Side-chain changes in a minibinder against a bacterial ProQ/FINO family protein

The starting design was a 72-residue minibinder whose two helices lay against a mostly helical surface of a bacterial ProQ/FINO family protein, while its tail paired with a target strand. All structures and shifts in binding described here were computed by a model, not measured.

Target sequence: MGMAEDFATLEQALADLVLRYEQYFSGLEKREPLPLRGEVERTVRRYIGTPINNTMLKHKFATLVARFNTYREHWNRILRLMEEGKYSRDRFISDLHQRQRGGASPAKAEPDRPTPAGPDNQVERVYREYCEARKSCNLPTDGISRDQIRAAIEKQKPALKGKLGTDDLAFRVVVEDGKPKIKAGLKK

Starting binder sequence: MSEREKRIVESFKQLIIALDFLLQLIEQYRNNPHLDHHFRQHQARMIREARERFLRYLEEFIDALLEVEIDV

Predicted structure:
């Protein structure tokens, strides 16, 4: 495999490693991404002492190494804080527990959805997602219509306008406790 | 822990991590003004990227706090 291909692979592996460390530190992923980190480290070590004659490749490798070292310092700092127990404690969450009774099993965490297109597409998207969520929960979907979804959304808009202060709402569908639910928040 | 609480915890952790990284990059940039032009451009790009991620996680955290459930 050539040097240019190895550096392209390194660039992609580093991007993936950054994402996996974000997931690990936030609690979305349980295991530190050590195999991928080792792969990145081995590729860097292979070339760090090797003369690079191509000027573009020389700059690309130097940039990738600098980027990796900056992230490594950051990750090692967070890992030390986690070892000391400081990152696992969060006073903010303790305050939320006092307001709400916890204890439900966590559902799978999902990233935020893209901003939906216009209002008619919004009802269609929510309908499709709600039906998919019902199917994933082994619930029938043939009794659910787009008009029912539209009516539920419109029925709730006055109360939501009062609570949120705006008509600009975004909707998403999640599964909680084995049941599909529709959530509303501020439109971006 | 509920899904709402989990979303809030996760977004808050990401926000703090992103802020810490952004601040470290800014400090490194300010403390190393003599580095060569290509390295300075790379540092500036990392700061811009870290700023964008911080702002995204801030928005995510605010959205999590404001989200409500509707009845169907």
């Amino acid at each position: 495999m050539g040097m240019a291909e190895d550096f392209a692979t390194l660039e992609q592996a580093l991007a993936d490693l950054v994402l996996r460390y974000e997931q690990y530190f936030s609690g979305l992923e349980k295991r530190e991404p050590l195999p991928l980190r080792g792969e990145v480290e081995r590729t860097v070590r292979r070339y760090i002492g090797t003369p690079i004659n191509n000027t573009m490749l020389k700059h690309k490798f130097a940039t990738l190494v600098a980027r990796f070292n900056t992230y490594r310092e950051h990750w090692n700092r967070i890992l030390r804080l986690m070892e000391e127990g400081k990152y696992s404690r969060d006073r903010f969450i303790s305050d939320l527990h006092q307001r709400q009774r916890g204890g439900a099993s966590p559902a799978k965490a999902e990233p935020d959805r893209p901003t939906p297109a216009g209002p008619d597409n919004q009802v269609e998207r929510v309908y499709r997602e709600y039906c998919e969520a019902r199917k994933s929960c082994n619930l029938p979907t043939d009794g659910i219509s787009r008009d029912q979804i539209r009516a539920a959304i419109e029925k709730q808009k006055p109360a939501l306008k009062g609570k949120l202060g705006t008509d600009d709402l975004a909707f998403r569908v999640v599964v909680e406790d084995g049941k599909p639910k529709i959530k509303a928040g501020l439109k971006k | 822990m509920s899904e709402r609480e989990k979303r809030i915890v996760e977004s808050f952790k990401q926000l703090i991590i992103a802020l810490d990284f952004l601040l470290q990059l800014i400090e490194q940039y300010r403390n190393n003004p003599h580095l060569d032009h290509h390295f300075r451009q790379h540092q500036a790009r990392m700061i811009r990227e870290a700023r964008e991620r911080f702002l995204r996680y801030l928005e995510e955290f605010i959205d999590a706090l404001l989200e409500v459930e509707i009845d169907v």

On the binder's first helix, I8 and F12 rested against target F92, D20 formed a salt bridge with target R77, and F21 lay against target T70, Y71 and H74. The second helix faced target R67 and E22. In the tail, binder V68 and I70 made backbone hydrogen bonds with target A184 and I182.

Step 1 was R53Y, on the second helix, where the arginine had formed a salt bridge with target E22. The variant ranked lower than the start and was set aside. The model could not place it reliably, so its contacts were unknown. Tyrosine carries no positive charge, and losing the pairing with E22 was a plausible cause.

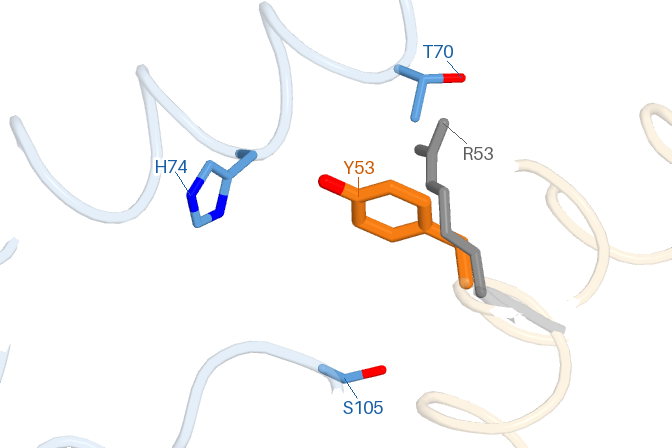
Binder change R53Y, with the old side chain in gray, the new one in orange, and target T70, H74 and S105 in blue. Only one of the repeated predictions is pictured each time, with dashes for its possible hydrogen bonds; a bond that most other predictions lack is treated as absent in the text.

Step 2 made the paired changes E3A/H42E. Binder E3 had rested against target E176, and H42 against target A66 and R67. This design ranked higher and became the best design so far. A3 still touched E176, while E42 met target T63 and formed a salt bridge with R67. Binder Q24 also gained a hydrogen bond to the backbone of target T70, and F39 reached target A62. Removing an acid beside an acid and placing one beside a base could each have helped, but the step did not separate them.

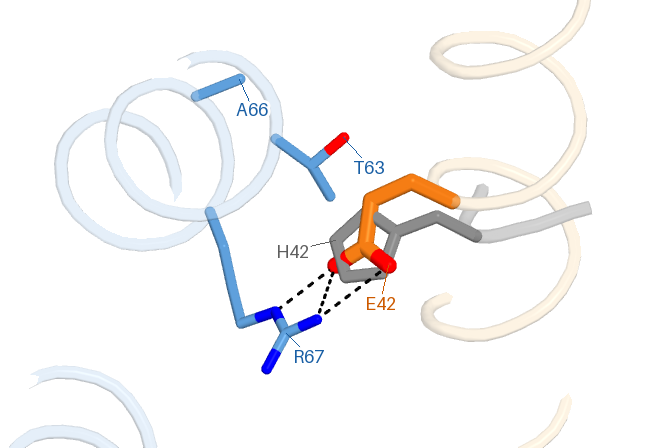
Binder change H42E with target T63, A66 and R67.

Step 3 tried R4I/D20F on the first helix. Binder R4 had only grazed target G103, while D20 had its salt bridge with target R77. The result ranked far lower, and neither change was kept. No dependable placement emerged. Trading a charge pair for a bulky nonpolar ring seemed the likelier cause, although D20F was never tested alone.

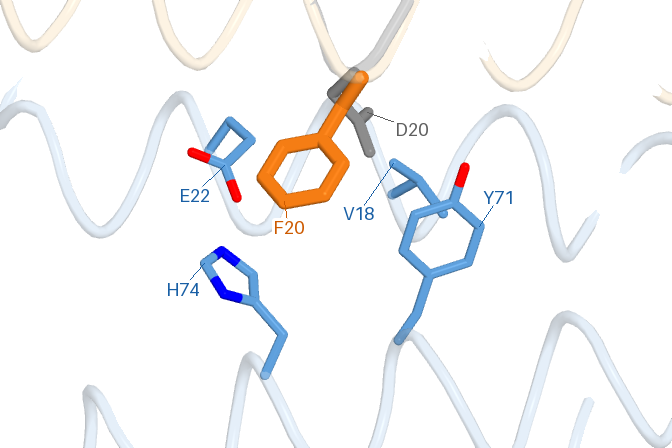
Binder change D20F with target V18, E22, Y71 and H74.

In step 4 the changes were F21K/A64L. Binder F21 had lain against target T70, Y71 and H74, and A64 had no lasting contact. This variant ranked far below the best design so far and was dropped. Its position on the target was uncertain. A charged, flexible lysine was probably a poor substitute for a ring among aromatic neighbors, though the leucine might have contributed.

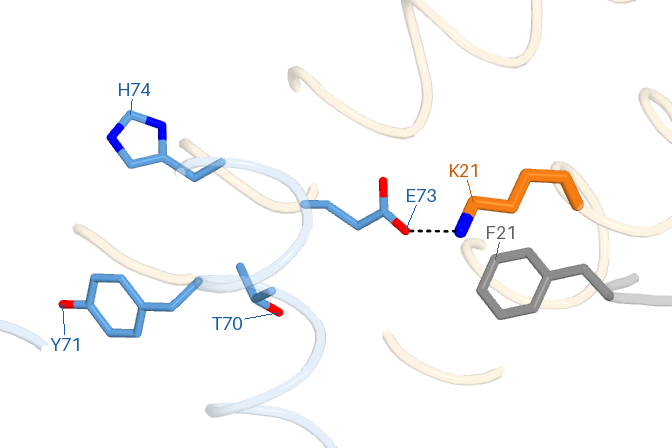
Binder change F21K with target T70, Y71, E73 and H74.

Step 5, R4V, returned to the arginine that grazed target G103. The ranking hardly moved, and R4 stayed. Valine only brushed target K183. Since this position tolerated a branched nonpolar residue much like isoleucine, the suspicion from step 3 fell more heavily on D20F.

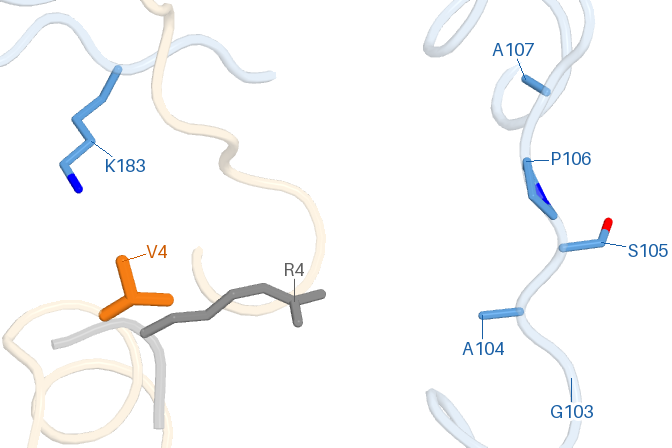
Binder change R4V with target G103 through A107 and K183.

Step 6 was K6R, at a first-helix position with no persistent target contact. It ranked about level with the best design so far and was not adopted. Arginine found no partner either, so the swap presumably preserved the charge and left the interface alone.

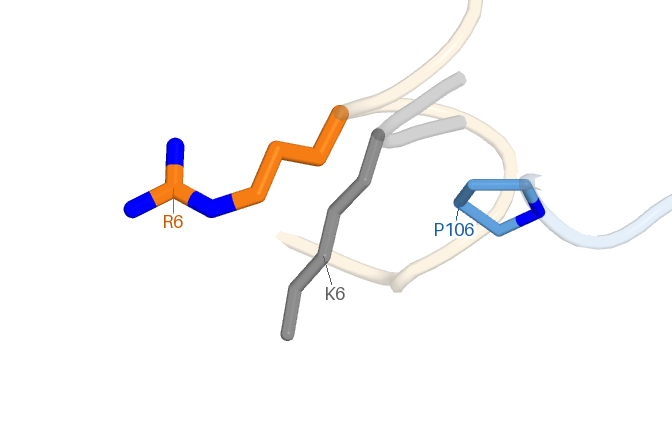
Binder change K6R with target P106.

Step 7 moved to the tail with D71L, where the aspartate had lightly touched target A152 and Q156. The variant ranked about the same, and D71 remained. The binder shifted, with L71 making a backbone hydrogen bond to Q156 and Q24 a hydrogen bond to target R77. Binder E69 lost its salt bridges with target K181 and K183 but also escaped the like charge of target E176. These gains and losses may have cancelled.

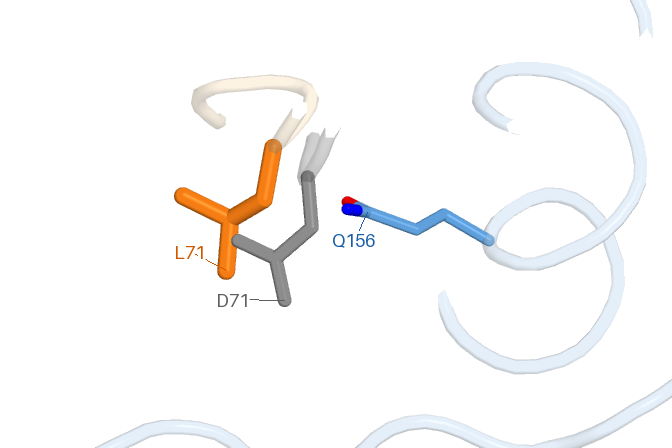
Binder change D71L with target Q156.

Step 8, E42W, replaced the glutamate that touched target T63 and paired with target R67. Tryptophan ranked lower, so E42 was retained. The ring lay against target R67 and T70 in a shifted complex. Binder Q24 gained contacts with target E73 and R77, but binder Q14, D20 and F39 lost their packing against target S26, R77 and A62, respectively. A complementary charge apparently suited this site better than bulk, which supported a role for H42E in step 2 without proving it.

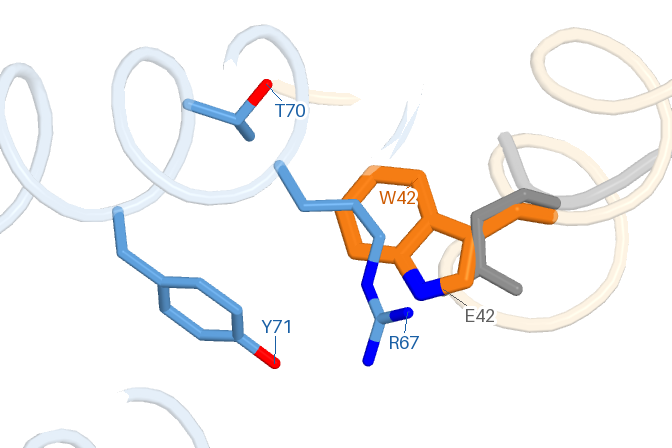
Binder change E42W with target R67, T70 and Y71.

Step 9 tested E49V on the second helix. This glutamate had paired with target R67 at the start, but in the best design so far it only skimmed target Y71. The ranking was essentially unchanged, and valine was not taken up. It made no lasting contact, and the binder shifted. With binder E42 already engaging R67, the acid at 49 may have been dispensable.

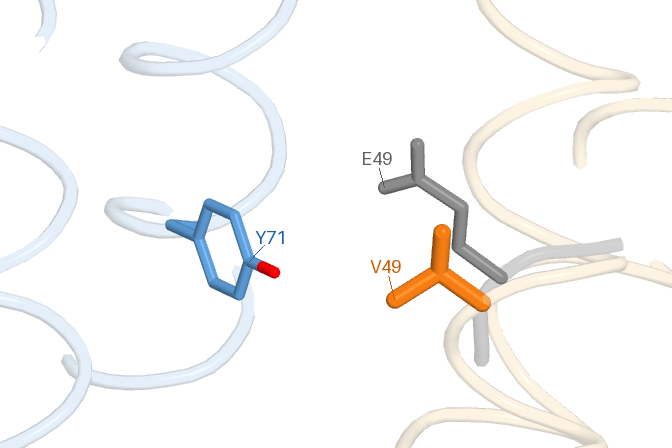
Binder change E49V with target Y71.

With R4Q, step 10 put a neutral polar residue in place of the arginine near target G103. It ranked neither clearly higher nor lower, leaving R4 in place. Glutamine had no regular partner, and binder D20 lost its packing against target R77, though not the salt bridge. As with valine, the side chain at position 4 seemed to matter little.

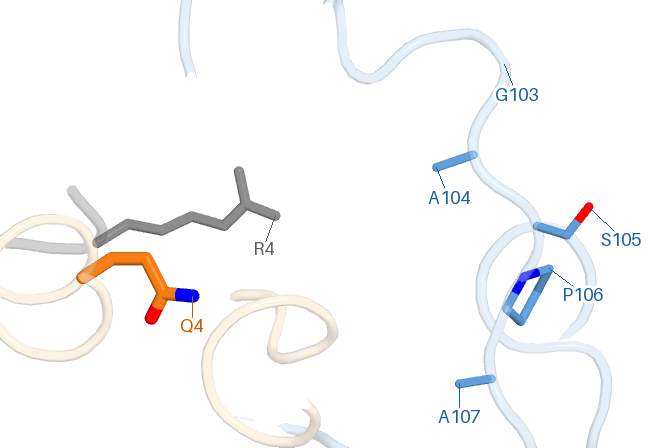
Binder change R4Q with target G103 through A107.

Step 11 was K13F, on the first helix. The lysine had touched target S26 at the start but by now had no consistent contact. Phenylalanine ranked higher and was carried forward. Its ring settled against target Y87, R89 and F92. Binder D20 exchanged its packing on target R77 for packing and a hydrogen bond with target H74, and Q24 reached target E73. The likely explanation was that the ring covered an aromatic patch that lysine had left unused.

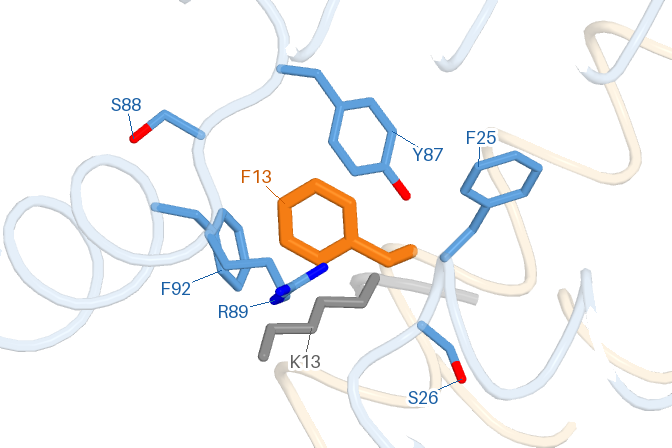
Binder change K13F with target F25, S26, Y87, S88, R89 and F92.

Step 12 made I17N one helical turn along, where isoleucine had been in contact with target F25, I78 and Y87. This variant ranked higher, becoming the best design so far. Asparagine gave up F25, stayed against I78 and formed a hydrogen bond with Y87. Tyrosine offers a hydroxyl as well as a ring, and an amide able to pair with it probably outweighed the lost nonpolar contact.

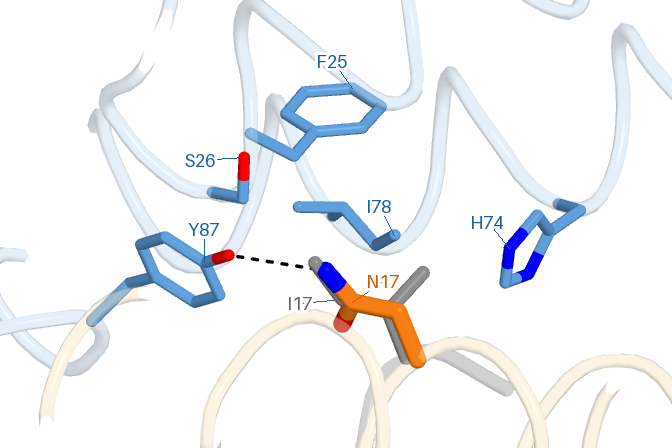
Binder change I17N with target F25, S26, H74, I78 and Y87.

Step 13 combined V9I/Q24M. Binder V9 had touched target R89, F92 and I93. Binder Q24 had lain against target E73 and H74, with hydrogen bonds to R77 and the backbone of T70 and H74. The pair ranked lower and was discarded. I9 kept F92 and I93 but lost R89, while M24 touched T70, E73 and H74 without the hydrogen bonds. Elsewhere, binder F13 reached target S26, E49 paired with target R67, and D20 lost its packing on H74. Methionine's inability to replace the amide's bonds was a likely cause, but V9I could not be excluded.

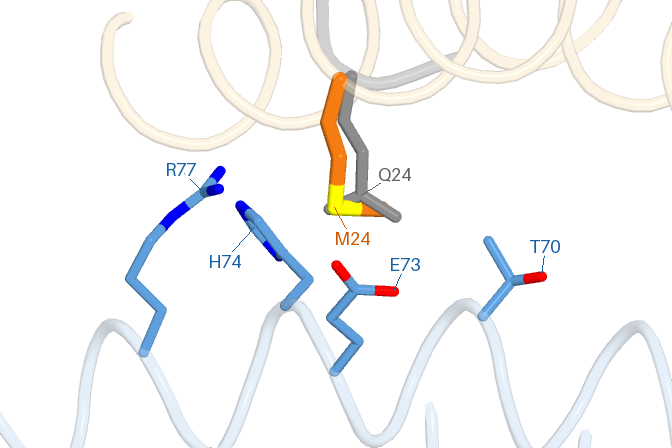
Binder change Q24M with target T70, E73, H74 and R77.

In step 14, Q41H/E69D altered the second helix and the tail strand. Binder Q41 had no stable contact, whereas E69 formed salt bridges with target K181 and K183 and lay near the acidic target E176. The design held roughly the same rank, and neither change was retained. H41 found no partner, and the shorter D69 paired only with K183. Losing K181 may have been offset by less repulsion from E176.

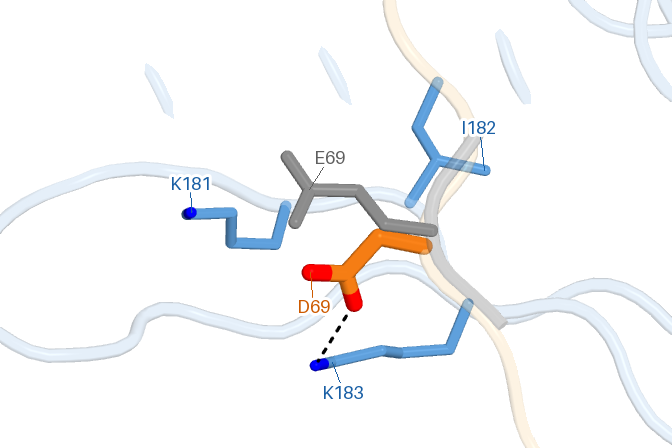
Binder change E69D with target K181, I182 and K183.

Step 15 was F39L, on the second helix, where the ring had covered target A62 and A66. Leucine ranked on a par with phenylalanine, so F39 stayed. L39 touched only A62, while binder H38 gained a hydrogen bond to target H59 and E49 a salt bridge with target R67. Either a smaller nonpolar residue sufficed, or the new polar contacts made up the difference.

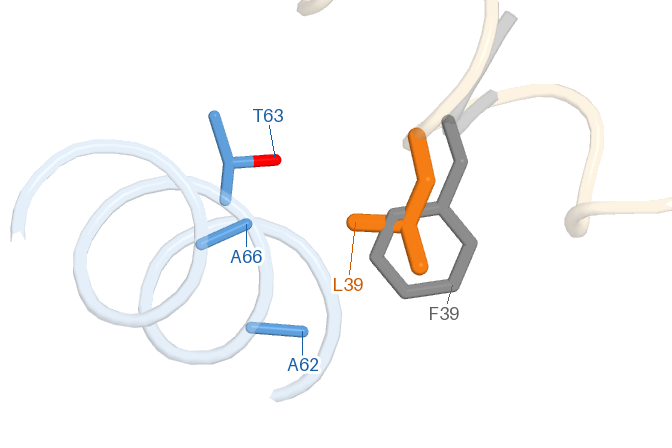
Binder change F39L with target A62, T63 and A66.

The best design overall was the one from step 12, carrying E3A/K13F/I17N/H42E. It ranked far higher than the start, and its interface was predicted with confidence.

Final binder sequence: MSAREKRIVESFFQLINALDFLLQLIEQYRNNPHLDHHFRQEQARMIREARERFLRYLEEFIDALLEVEIDV

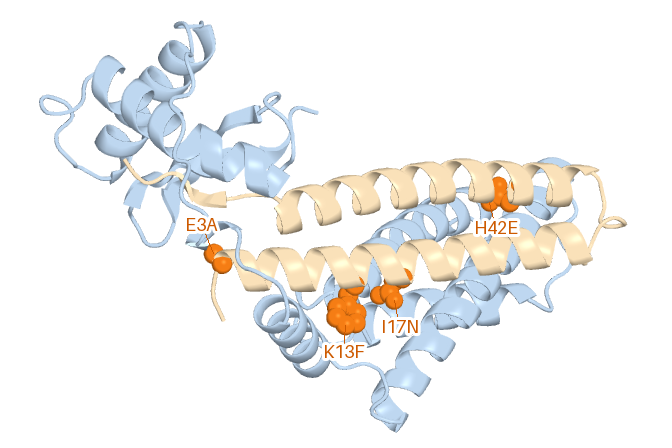
The final complex, with the target in pale blue, the binder in pale orange, and side chains that differ from the start as orange spheres.

The predictions favored a first helix that mixed rings with well-placed polar groups. The clearest evidence, from single changes, was for phenylalanine at binder position 13 against target Y87, R89 and F92, and asparagine at 17 to hydrogen bond with Y87. Paired changes suggested, less firmly, keeping an acid at 20 for target R77, a ring at 21 for target Y71 and H74, and an amide at 24 for the nearby target backbone. On the second helix, the model preferred complementary charges: glutamate at 42 facing target R67 and arginine at 53 facing target E22.

Binder I8, F12 and F61 against target F92, and V68 and I70 along the target strand, also carried the modelled interface, though they were never varied. Positions 4, 6, 39, 41, 49, 69 and 71 tolerated substitutions without a clear gain. The predictions argued against replacing the charges at 20, 42 or 53 with large rings, putting a charge at 21, or giving up the hydrogen bonds at 24 for nonpolar contact alone.